The starting design is an antibody Fv set against a glyoxalase-like domain-containing protein from Nocardia.

Target: MTSGDQPPAEERHGDEIASIRDQLRSIEDTAGAGYRVVREPNPPYGWNLVDPTGVVVCSGPLDRLELWVTRRNTESGQ

Starting design: VH: QVQLVQSGAEVKKPGASVKVSCKASGYNFKRYAMHWVRQAPGQGLEWMGYIIVLLGTIKYNEKFKGKATMTSDTSASTAYMELSSLRSDDTAVYYCARLGPDISDGFAYWGQGTTVTVSS VL: DIVMTQSPSTLSASVGDRVTITCKASQSVNKYVAWYQQKPGKAPKLLISDASTLRSGVPSRFSGSGSGTEFTLTISSLQPDDFATYFCQQVWSSPYTFGQGTKLEIK

Predicted structure:
């Protein structure tokens, strides 16, 4: 199927979704058990990092979340 | 006490390459991004990118893609930035920098800077 | 890229003056603006993070405010040690751009 006015969104977004999915997994794995990264549906959009109790602890572009999670839990020296 | 110590000043000719080092101490090197910032003589600051060892992530400012290559040696707690195909407008002080230990956003730690001079 | 526009570019003031430096973002950066002081030949020093959080060891005469697109750094009573260049930076979205700087000259 082709749209005469625009490219098929699903095919183009497939590669972007896979890359984003990898970054999301990396962020969630680094944050720890029970953390979730969810899309912010309202402007300025971006992502919310939600802790195991449901509290949003960091918001913004994925780069911000990425930088945030690596600094957390530095106490263990890992 | 976080410390970032950079390699010494470099003088290069156009077309050469240079590799600047930033040795970190006092924290878990692989967990914090190492950022690079440049400052041309008498000019403002430009963010160049970061590398995070823990995540295997390298992010470049699009302006410096193809010019800068960031790497690291975790066993030496050292980040590197290589600049290729040097031109006179690559003359600048190059800083490594790291965000503060709390969750606030700002570069609390800076290297002393490495002056790279490109002249014919 | 988010453009950070500082004003003024140069500011002359006397010891004891209240000075204000402004920074305008081309789009919302939430509260994620940092302010730096830089003296000749030295690396920048972080003064303010997250628009208004004063860093440990920074004199209380420094303060920051703003959110969204407009931010200010205020020095309530200028001291001789405050002669320097000041930069804002947005740390919301990469590339993490700086303002062009404000040179503060003490009369």
């Amino acid at each position: 199927m082709t749209s005469g006015d625009q490219p098929p969104a699903e095919e183009r977004h497939g590669d972007e979704i896979a890359s984003i999915r990898d970054q999301l997994r990396s962020i969630e794995d680094t944050a720890g058990a029970g953390y979730r990264v969810v899309r912010e549906p309202n402007p300025p959009y971006g992502w919310n990092l939600v802790d195991p109790t449901g509290v949003v602890v960091c918001s913004g572009p994925l780069d911000r979340l990425e930088l945030w999670v690596t600094r957390r839990n530095t106490e263990s020296g890992q | 006490q976080v410390q970032l110590v950079q390699s010494g000043a470099e003088v290069k000719k156009p077309g050469a390459s240079v590799k600047v080092s930033c040795k970190a101490s006092g924290y878990n090197f692989k967990r914090y991004a190492m950022h690079w910032v440049r400052q041309a003589p008498g000019q403002g600051l430009e963010w160049m990118g970061y590398i995070i060892v823990l995540l295997g992530t390298i992010k470049y400012n699009e302006k410096f893609k193809g010019k800068a290559t960031m790497t690291s040696d975790t066993s030496a707690s050292t980040a590197y930035m290589e600049l290729s195909s040097l031109r006179s407008d690559d003359t600048a002080v190059y800083y490594c920098a790291r965000l503060g230990p709390d969750i606030s956003d700002g570069f609390a730690y800076w290297g002393q800077g490495t002056t790279v001079t490109v002249s014919s | 890229d988010i453009v950070m526009t500082q004003s003024p570019s140069t500011l002359s003031a006397s010891v004891g003056d209240r000075v204000t430096i402004t920074c305008k973002a081309s789009q919302s950066v939430n509260k994620y603006v940092a302010w730096y002081q830089q003296k000749p030949g030295k690396a920048p020093k972080l003064l303010i993070s997250d628009a208004s959080t004063l860093r440990s060891g920074v004199p209380s005469r420094f303060s920051g405010s703003g959110s969204g697109t407009e931010f200010t750094l205020t020095i309530s009573s200028l001291q001789p040690d405050d002669f320097a260049t000041y930069f804002c930076q947005q740390v919301w979205s990469s590339p993490y751009t700086f303002g062009q700087g404000t040179k503060l000259e003490i009369k």

All structures and binding changes here are computed, not measured. H: and L: mark the binder's heavy and light chains, each numbered sequentially; unprefixed residues are the target's.

The binder sits mainly on one helix. Its heavy chain covers Glu66, Leu67, Trp68, Thr70 and Arg71, while its light chain meets Asp63, Arg64 and the preceding Ser59 to Pro61. Each design is compared with its parent, the best design so far.

Problem: H:Tyr50 hydrogen-bonds to Glu66 and rests on Leu67; H:Gly100 grazes Arg71. Does changing H:tyrosine 50 to phenylalanine and H:glycine 100 to phenylalanine improve or worsen binding?

Solution: It greatly worsens predicted binding, and no reliable pose emerges. Losing the hydroxyl or crowding the loop at the glycine could be responsible.

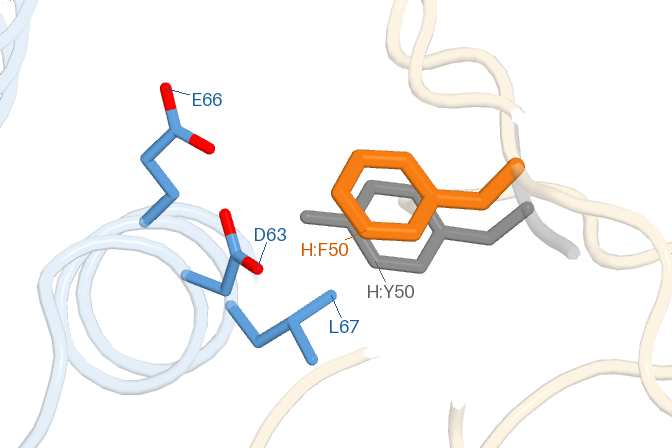
H:tyrosine 50 to phenylalanine, old side chain gray and new orange, with the target's Asp63, Glu66 and Leu67 in blue. Throughout, dashed lines are the polar contacts of just the one model drawn; the text follows the consensus of the predictions, so the two can differ.

Problem: H:Tyr50 bonds to Glu66, and L:Ser94 to Asp63. How do H:tyrosine 50 to tryptophan and L:serine 94 to glutamate alter the interaction?

Solution: The modelled interaction is sharply diminished. The pose is uncertain, but glutamate may repel Asp63, and tryptophan may fit poorly.

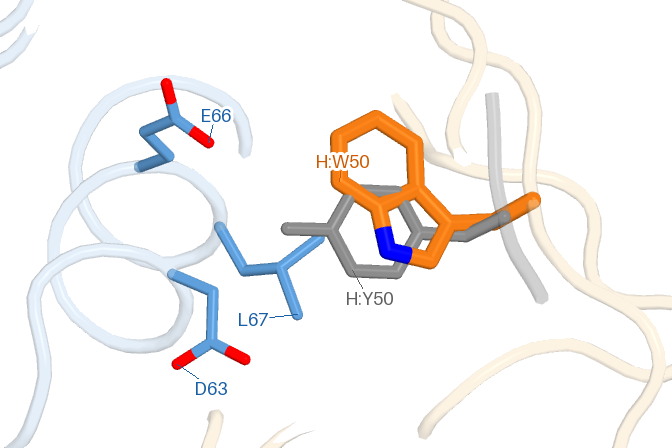
H:tyrosine 50 to tryptophan, with Asp63, Glu66 and Leu67.

Problem: H:Gly100 lies by Arg71, and L:Tyr32 leans on Arg64. Should H:glycine 100 to serine and L:tyrosine 32 to arginine go into affinity maturation?

Solution: No; they are predicted to undermine binding badly, leaving no dependable pose. An arginine facing Arg64 plausibly brings repulsion.

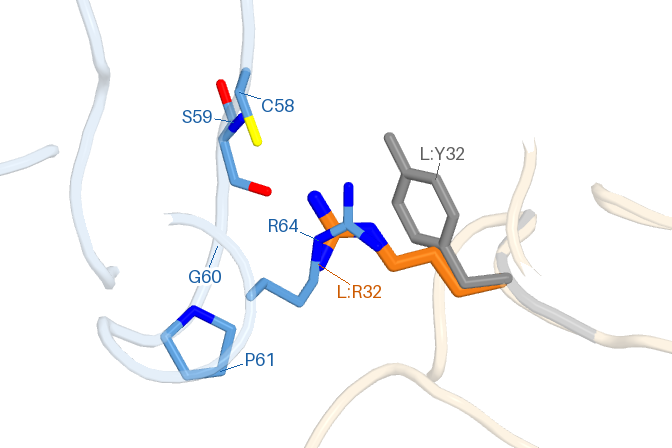
L:tyrosine 32 to arginine, overlaid on the parent's pose, with Cys58 to Pro61 and Arg64.

Problem: H:Lys59 brushes Asp63, as H:Gly100 does Arg71. What happens to binding with H:lysine 59 to histidine and H:glycine 100 to aspartate?

Solution: It is expected to go down, with no trustworthy pose to explain why. Every design replacing this glycine loses, so the loop may need its flexibility, though none changes it alone.

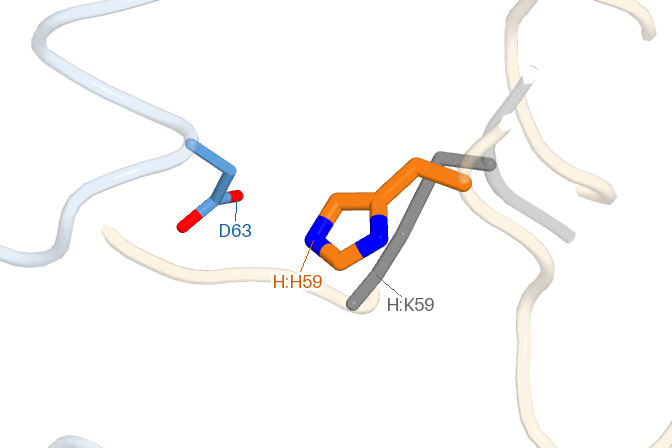
H:lysine 59 to histidine, with Asp63.

Problem: H:Leu99 lies against Leu67 and Arg71, and L:Tyr32 against Arg64. Is binding increased, decreased or unchanged by H:leucine 99 to glutamine with L:tyrosine 32 to histidine?

Solution: Greatly increased, in the prediction, and this becomes the parent. L:His32 still meets Arg64. H:Gln99 and the H:Pro101 backbone gain hydrogen bonds to Arg71, while the H:Ser104 backbone loses one. An amide probably suits arginine's charged tip better than leucine does, though either substitution may contribute.

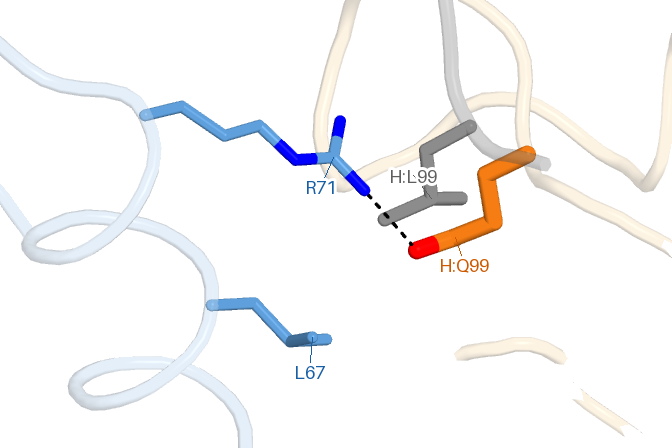
H:leucine 99 to glutamine, with Leu67 and Arg71.

Problem: The H:Asp102 backbone bonds to Arg71, and L:Val91 just reaches Arg64. Do H:aspartate 102 to tyrosine and L:valine 91 to glutamate improve or worsen binding?

Solution: They worsen computed binding. Both new residues bond to their respective arginines through the backbone, but H:Pro101 loses its bond to Arg71. Removing negative charge near Arg71 may also hurt.

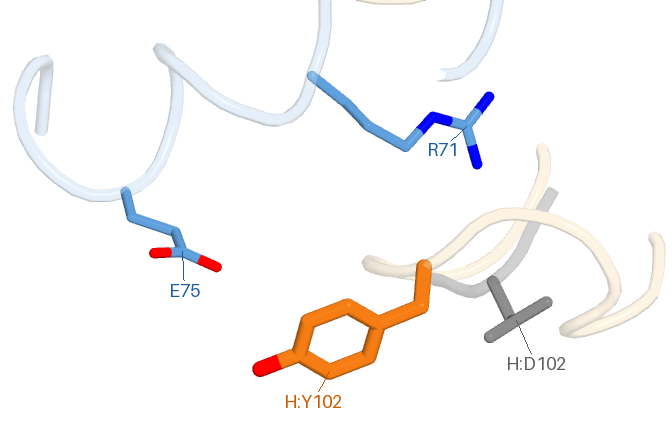
H:aspartate 102 to tyrosine, with Arg71 and Glu75.

Problem: H:Tyr32 rests on Arg71, and L:Trp92 covers Gly60, Pro61 and Arg64. How do H:tyrosine 32 to glutamate and L:tryptophan 92 to phenylalanine alter the interaction?

Solution: The predicted interaction is diminished. H:Glu32 forms a salt bridge with Arg71, but L:Phe92 reaches only Pro61, and a bridge from H:Lys59 to Asp63 disappears. The losses apparently outweigh the new charge pair.

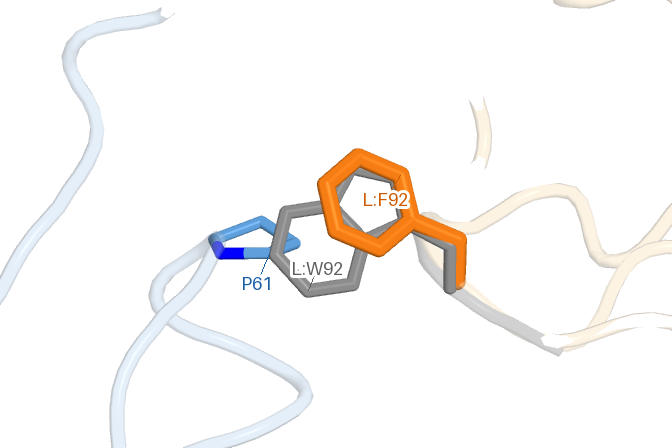
L:tryptophan 92 to phenylalanine beside Pro61, with the parent overlaid on the new pose.

Problem: H:Thr57 skims Glu66, while H:Ile103 nestles among Arg64, Leu67, Trp68 and Arg71. Should H:threonine 57 to histidine and H:isoleucine 103 to tryptophan go forward?

Solution: No; modelled binding falls steeply. H:His57 bonds to Ser26 and Glu66, but H:Trp103 loses Arg64 and Leu67, and the binder shifts. The isoleucine's niche may be too tight for a large ring.

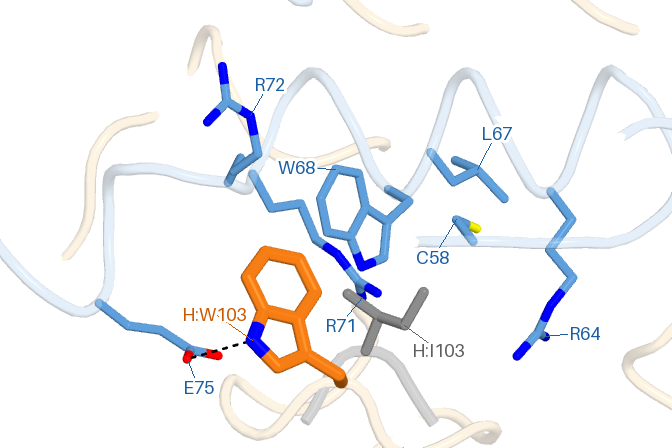
H:isoleucine 103 to tryptophan, with Arg64, Leu67, Trp68 and Arg71.

Problem: H:Leu54 touches Thr70, and L:Trp92 spans Gly60, Pro61 and Arg64. What happens with H:leucine 54 to glutamate and L:tryptophan 92 to phenylalanine?

Solution: Predicted binding goes far down. H:Glu54 keeps Thr70, but L:Phe92 loses Gly60, the pose moves, and H:Lys59 again loses its salt bridge. The smaller ring may anchor this edge less well.

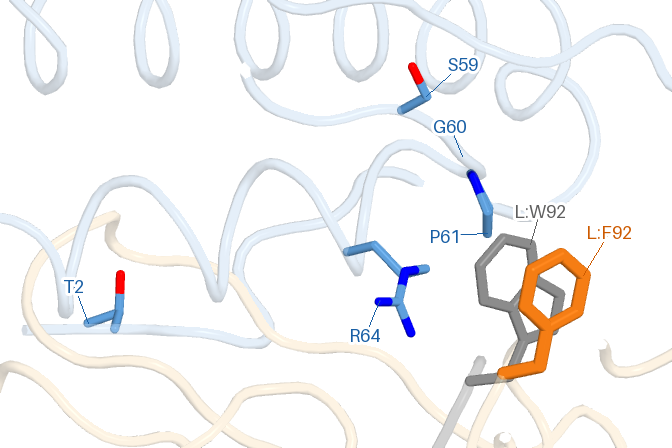
L:tryptophan 92 to phenylalanine, with Ser59, Gly60, Pro61 and Arg64.

Problem: H:Arg31 hydrogen-bonds to Thr70 and the Arg72 backbone; H:Tyr50 now only grazes Asp63 and Glu66. How would you classify binding after H:arginine 31 to threonine and H:tyrosine 50 to glycine?

Solution: Strongly decreased, as computed. H:Thr31 touches Thr70 and Thr74 without hydrogen bonds, and in the shifted pose H:Gln99 and H:Gly100 lose their bonds to Arg71. Threonine probably lacks the reach, and glycine may leave a cavity.

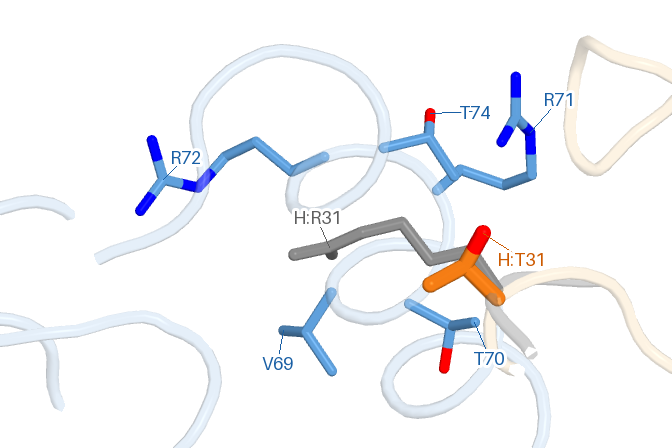
H:arginine 31 to threonine, with Thr70, Arg72 and Thr74.

Problem: H:Ile103 contacts Arg64, Leu67, Trp68 and Arg71; L:Trp92 contacts Gly60, Pro61 and Arg64. Do H:isoleucine 103 to tyrosine and L:tryptophan 92 to tyrosine improve or worsen binding?

Solution: They worsen predicted binding severely. L:Tyr92 keeps its partners, but H:Tyr103 trades Arg64 and Leu67 for Arg72 and Glu75 as the binder moves. This again suggests that a ring cannot occupy the isoleucine's niche.

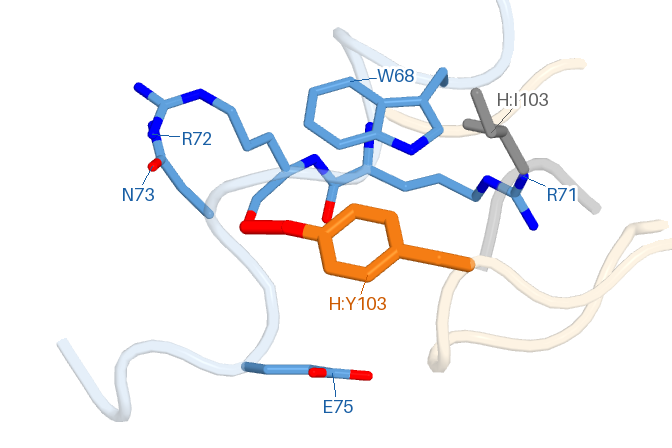
H:isoleucine 103 to tyrosine near Trp68, Arg71, Arg72 and Glu75, with the parent overlaid on the new pose.

Problem: H:Leu54 sits on Thr70, and L:His32 on Arg64. How do H:leucine 54 to lysine and L:histidine 32 to tyrosine alter the interaction?

Solution: They leave the modelled interaction about the same, and the parent stays. H:Lys54 bonds to the backbone of Thr70 and Arg72, and L:Tyr32 to Arg64. Such bonds may merely replace bonds to water.

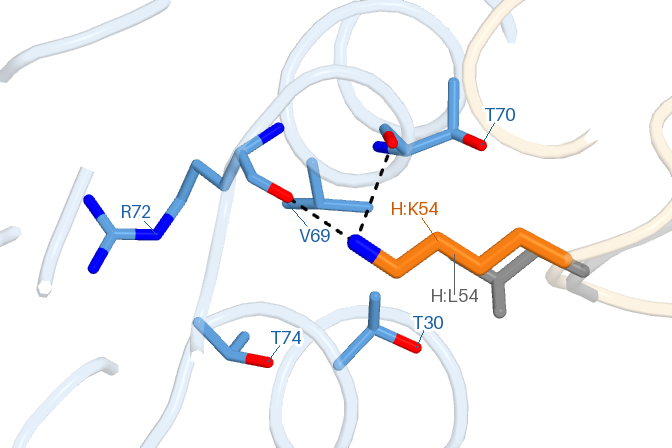
H:leucine 54 to lysine, with Thr30, Thr70 and Arg72.

Problem: H:Leu55 meets Thr30, Glu66 and Thr70; L:Asn30 has no lasting target contact. Should H:leucine 55 to isoleucine and L:asparagine 30 to arginine go into affinity maturation?

Solution: Yes; they boost predicted binding and join the parent. H:Ile55 touches the same residues and L:Arg30 finds no steady partner, so the contacts do not explain the gain.

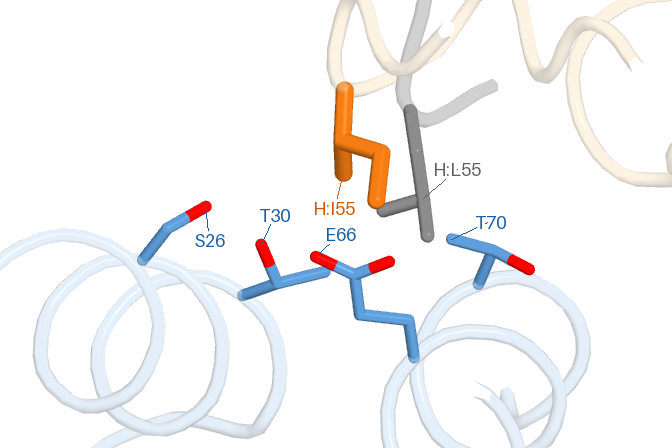
H:leucine 55 to isoleucine, with Ser26, Thr30, Glu66 and Thr70.

Problem: H:Tyr109 makes no steady target contact, and L:Ser93 brushes Pro61. What happens with H:tyrosine 109 to valine and L:serine 93 to glutamine?

Solution: Binding is expected to drop sharply. L:Gln93 settles on Pro61, but H:Gln99 and H:Gly100 lose their bonds to Arg71. The tyrosine may support their loop from behind.

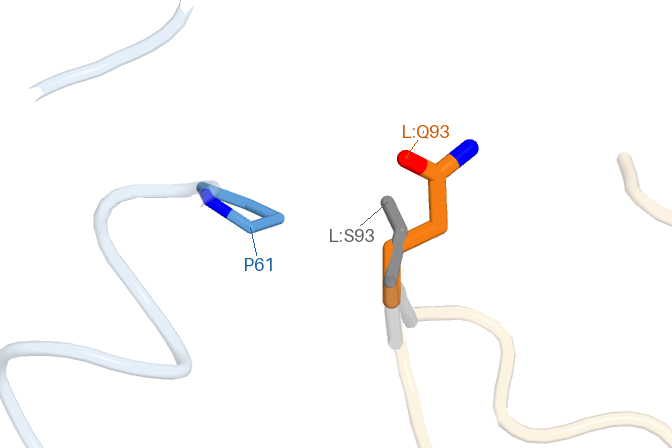
L:serine 93 to glutamine, with Pro61.

Problem: H:Arg31 bonds to Thr70, and the H:Pro101 backbone to Arg71. Is binding increased, decreased or unchanged by H:arginine 31 to asparagine with H:proline 101 to leucine?

Solution: Much decreased, in the prediction. H:Leu101 keeps its bond, but H:Asn31 touches only Thr74. The pose shifts, breaking the bonds from H:Gln99 and H:Gly100 to Arg71. Arginine's length and proline's rigidity may both matter.

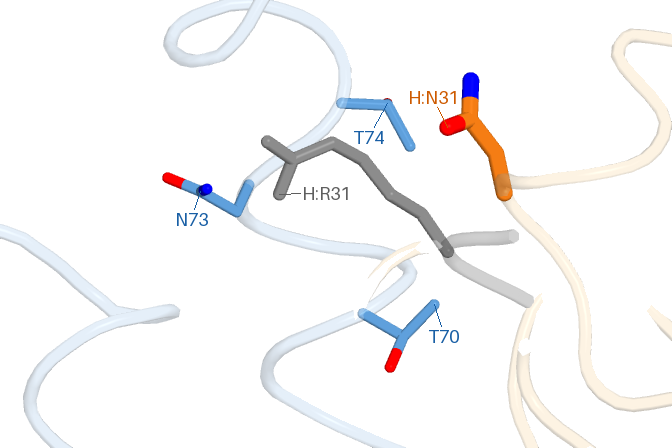
H:arginine 31 to asparagine, with Thr70, Asn73 and Thr74.

Problem: H:Val53 has no regular target partner; L:Trp92 covers Gly60, Pro61 and Arg64. Do H:valine 53 to tyrosine and L:tryptophan 92 to glutamate improve or worsen binding?

Solution: They worsen computed binding. The binder shifts, H:Tyr53 finds no partner, and L:Glu92 scarcely reaches Pro61 and Arg64. Opposite charge seems a poor replacement for a broad ring here.

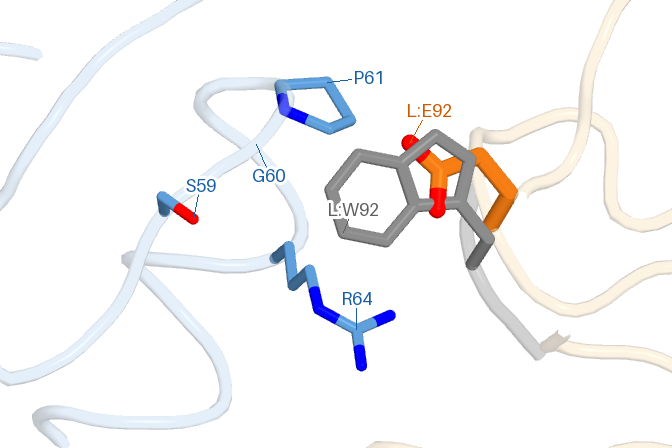
L:tryptophan 92 to glutamate, with Ser59, Gly60, Pro61 and Arg64.

Problem: With H:Tyr109 off the target and L:Trp92 on the Pro61 patch, how do H:tyrosine 109 to histidine and L:tryptophan 92 to methionine alter the interaction?

Solution: The predicted interaction is greatly diminished, and no credible pose remains. Weaker loop support or loss of the flat ring could account for it.

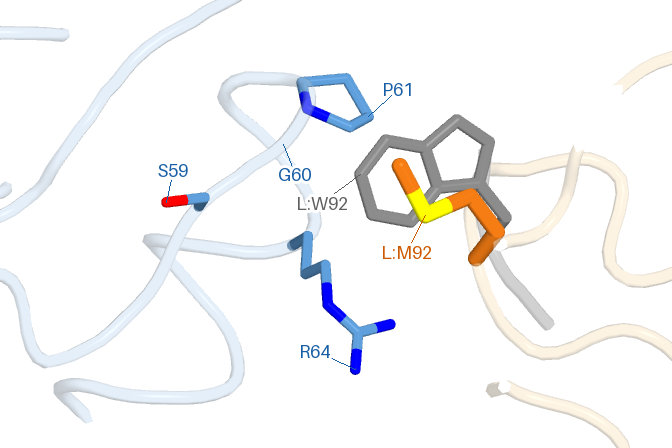
L:tryptophan 92 to methionine, with Ser59, Gly60, Pro61 and Arg64.

Problem: H:Thr57 skims Glu66, and L:Ser94 hydrogen-bonds to Asp63. Should H:threonine 57 to serine and L:serine 94 to lysine go forward?

Solution: Yes; modelled binding rises, and both are kept. In a shifted pose, H:Ser57 and H:Tyr50 bond to Glu66. L:Lys94 lies against Asp63 and bonds to it through the backbone, while H:Lys59 gives up its salt bridge there. The pair may seat the binder better on this acidic patch.

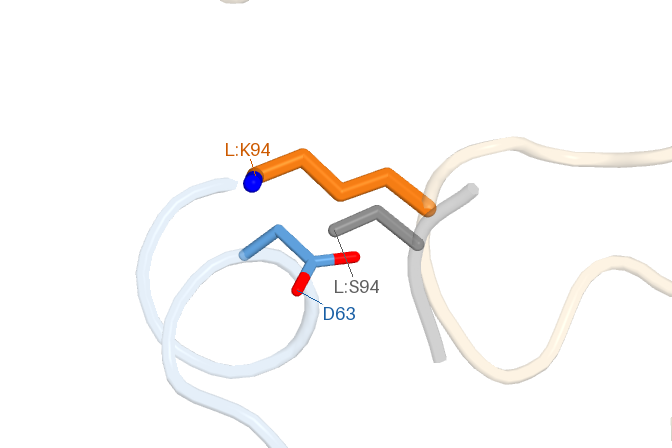
L:serine 94 to lysine, with Asp63.

This design is the best overall, predicted to bind far better than the start, with a confidently modelled interface. It carries H:Ile55, H:Ser57, H:Gln99, L:Arg30, L:His32 and L:Lys94.

Final design: VH: QVQLVQSGAEVKKPGASVKVSCKASGYNFKRYAMHWVRQAPGQGLEWMGYIIVLIGSIKYNEKFKGKATMTSDTSASTAYMELSSLRSDDTAVYYCARQGPDISDGFAYWGQGTTVTVSS VL: DIVMTQSPSTLSASVGDRVTITCKASQSVRKHVAWYQQKPGKAPKLLISDASTLRSGVPSRFSGSGSGTEFTLTISSLQPDDFATYFCQQVWSKPYTFGQGTKLEIK

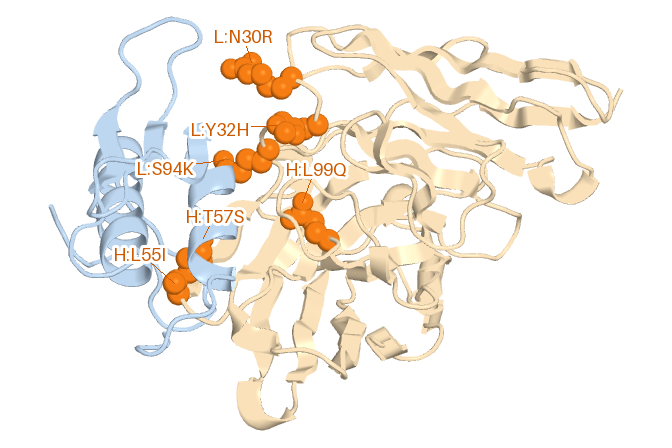
The final complex, target pale blue and binder pale orange, with side chains that differ from the start as orange spheres.

Because substitutions come in pairs, preferences at single positions are inferences. The predictions favor surrounding Arg71 with hydrogen-bond acceptors: H:Gln99 and the backbone of H:Gly100, H:Pro101 and H:Asp102. They favor compact, nonpolar H:Ile103 against Leu67 and Trp68, long H:Arg31 and branched H:Ile55 at Thr70, and broad L:Trp92 over Gly60 and Pro61. Arg64 accepts histidine or tyrosine at L:32, while the acidic patch suits the hydroxyls of H:Tyr50 and H:Ser57 at Glu66, with L:Lys94 at Asp63.

The predictions disfavor large rings at H:103, shorter side chains at H:31, smaller ones at L:92, like charges facing Asp63 or Arg64, and replacing H:Tyr50, H:Gly100 or H:Tyr109. Extra contacts seem not to pay when the bonds around Arg71 loosen.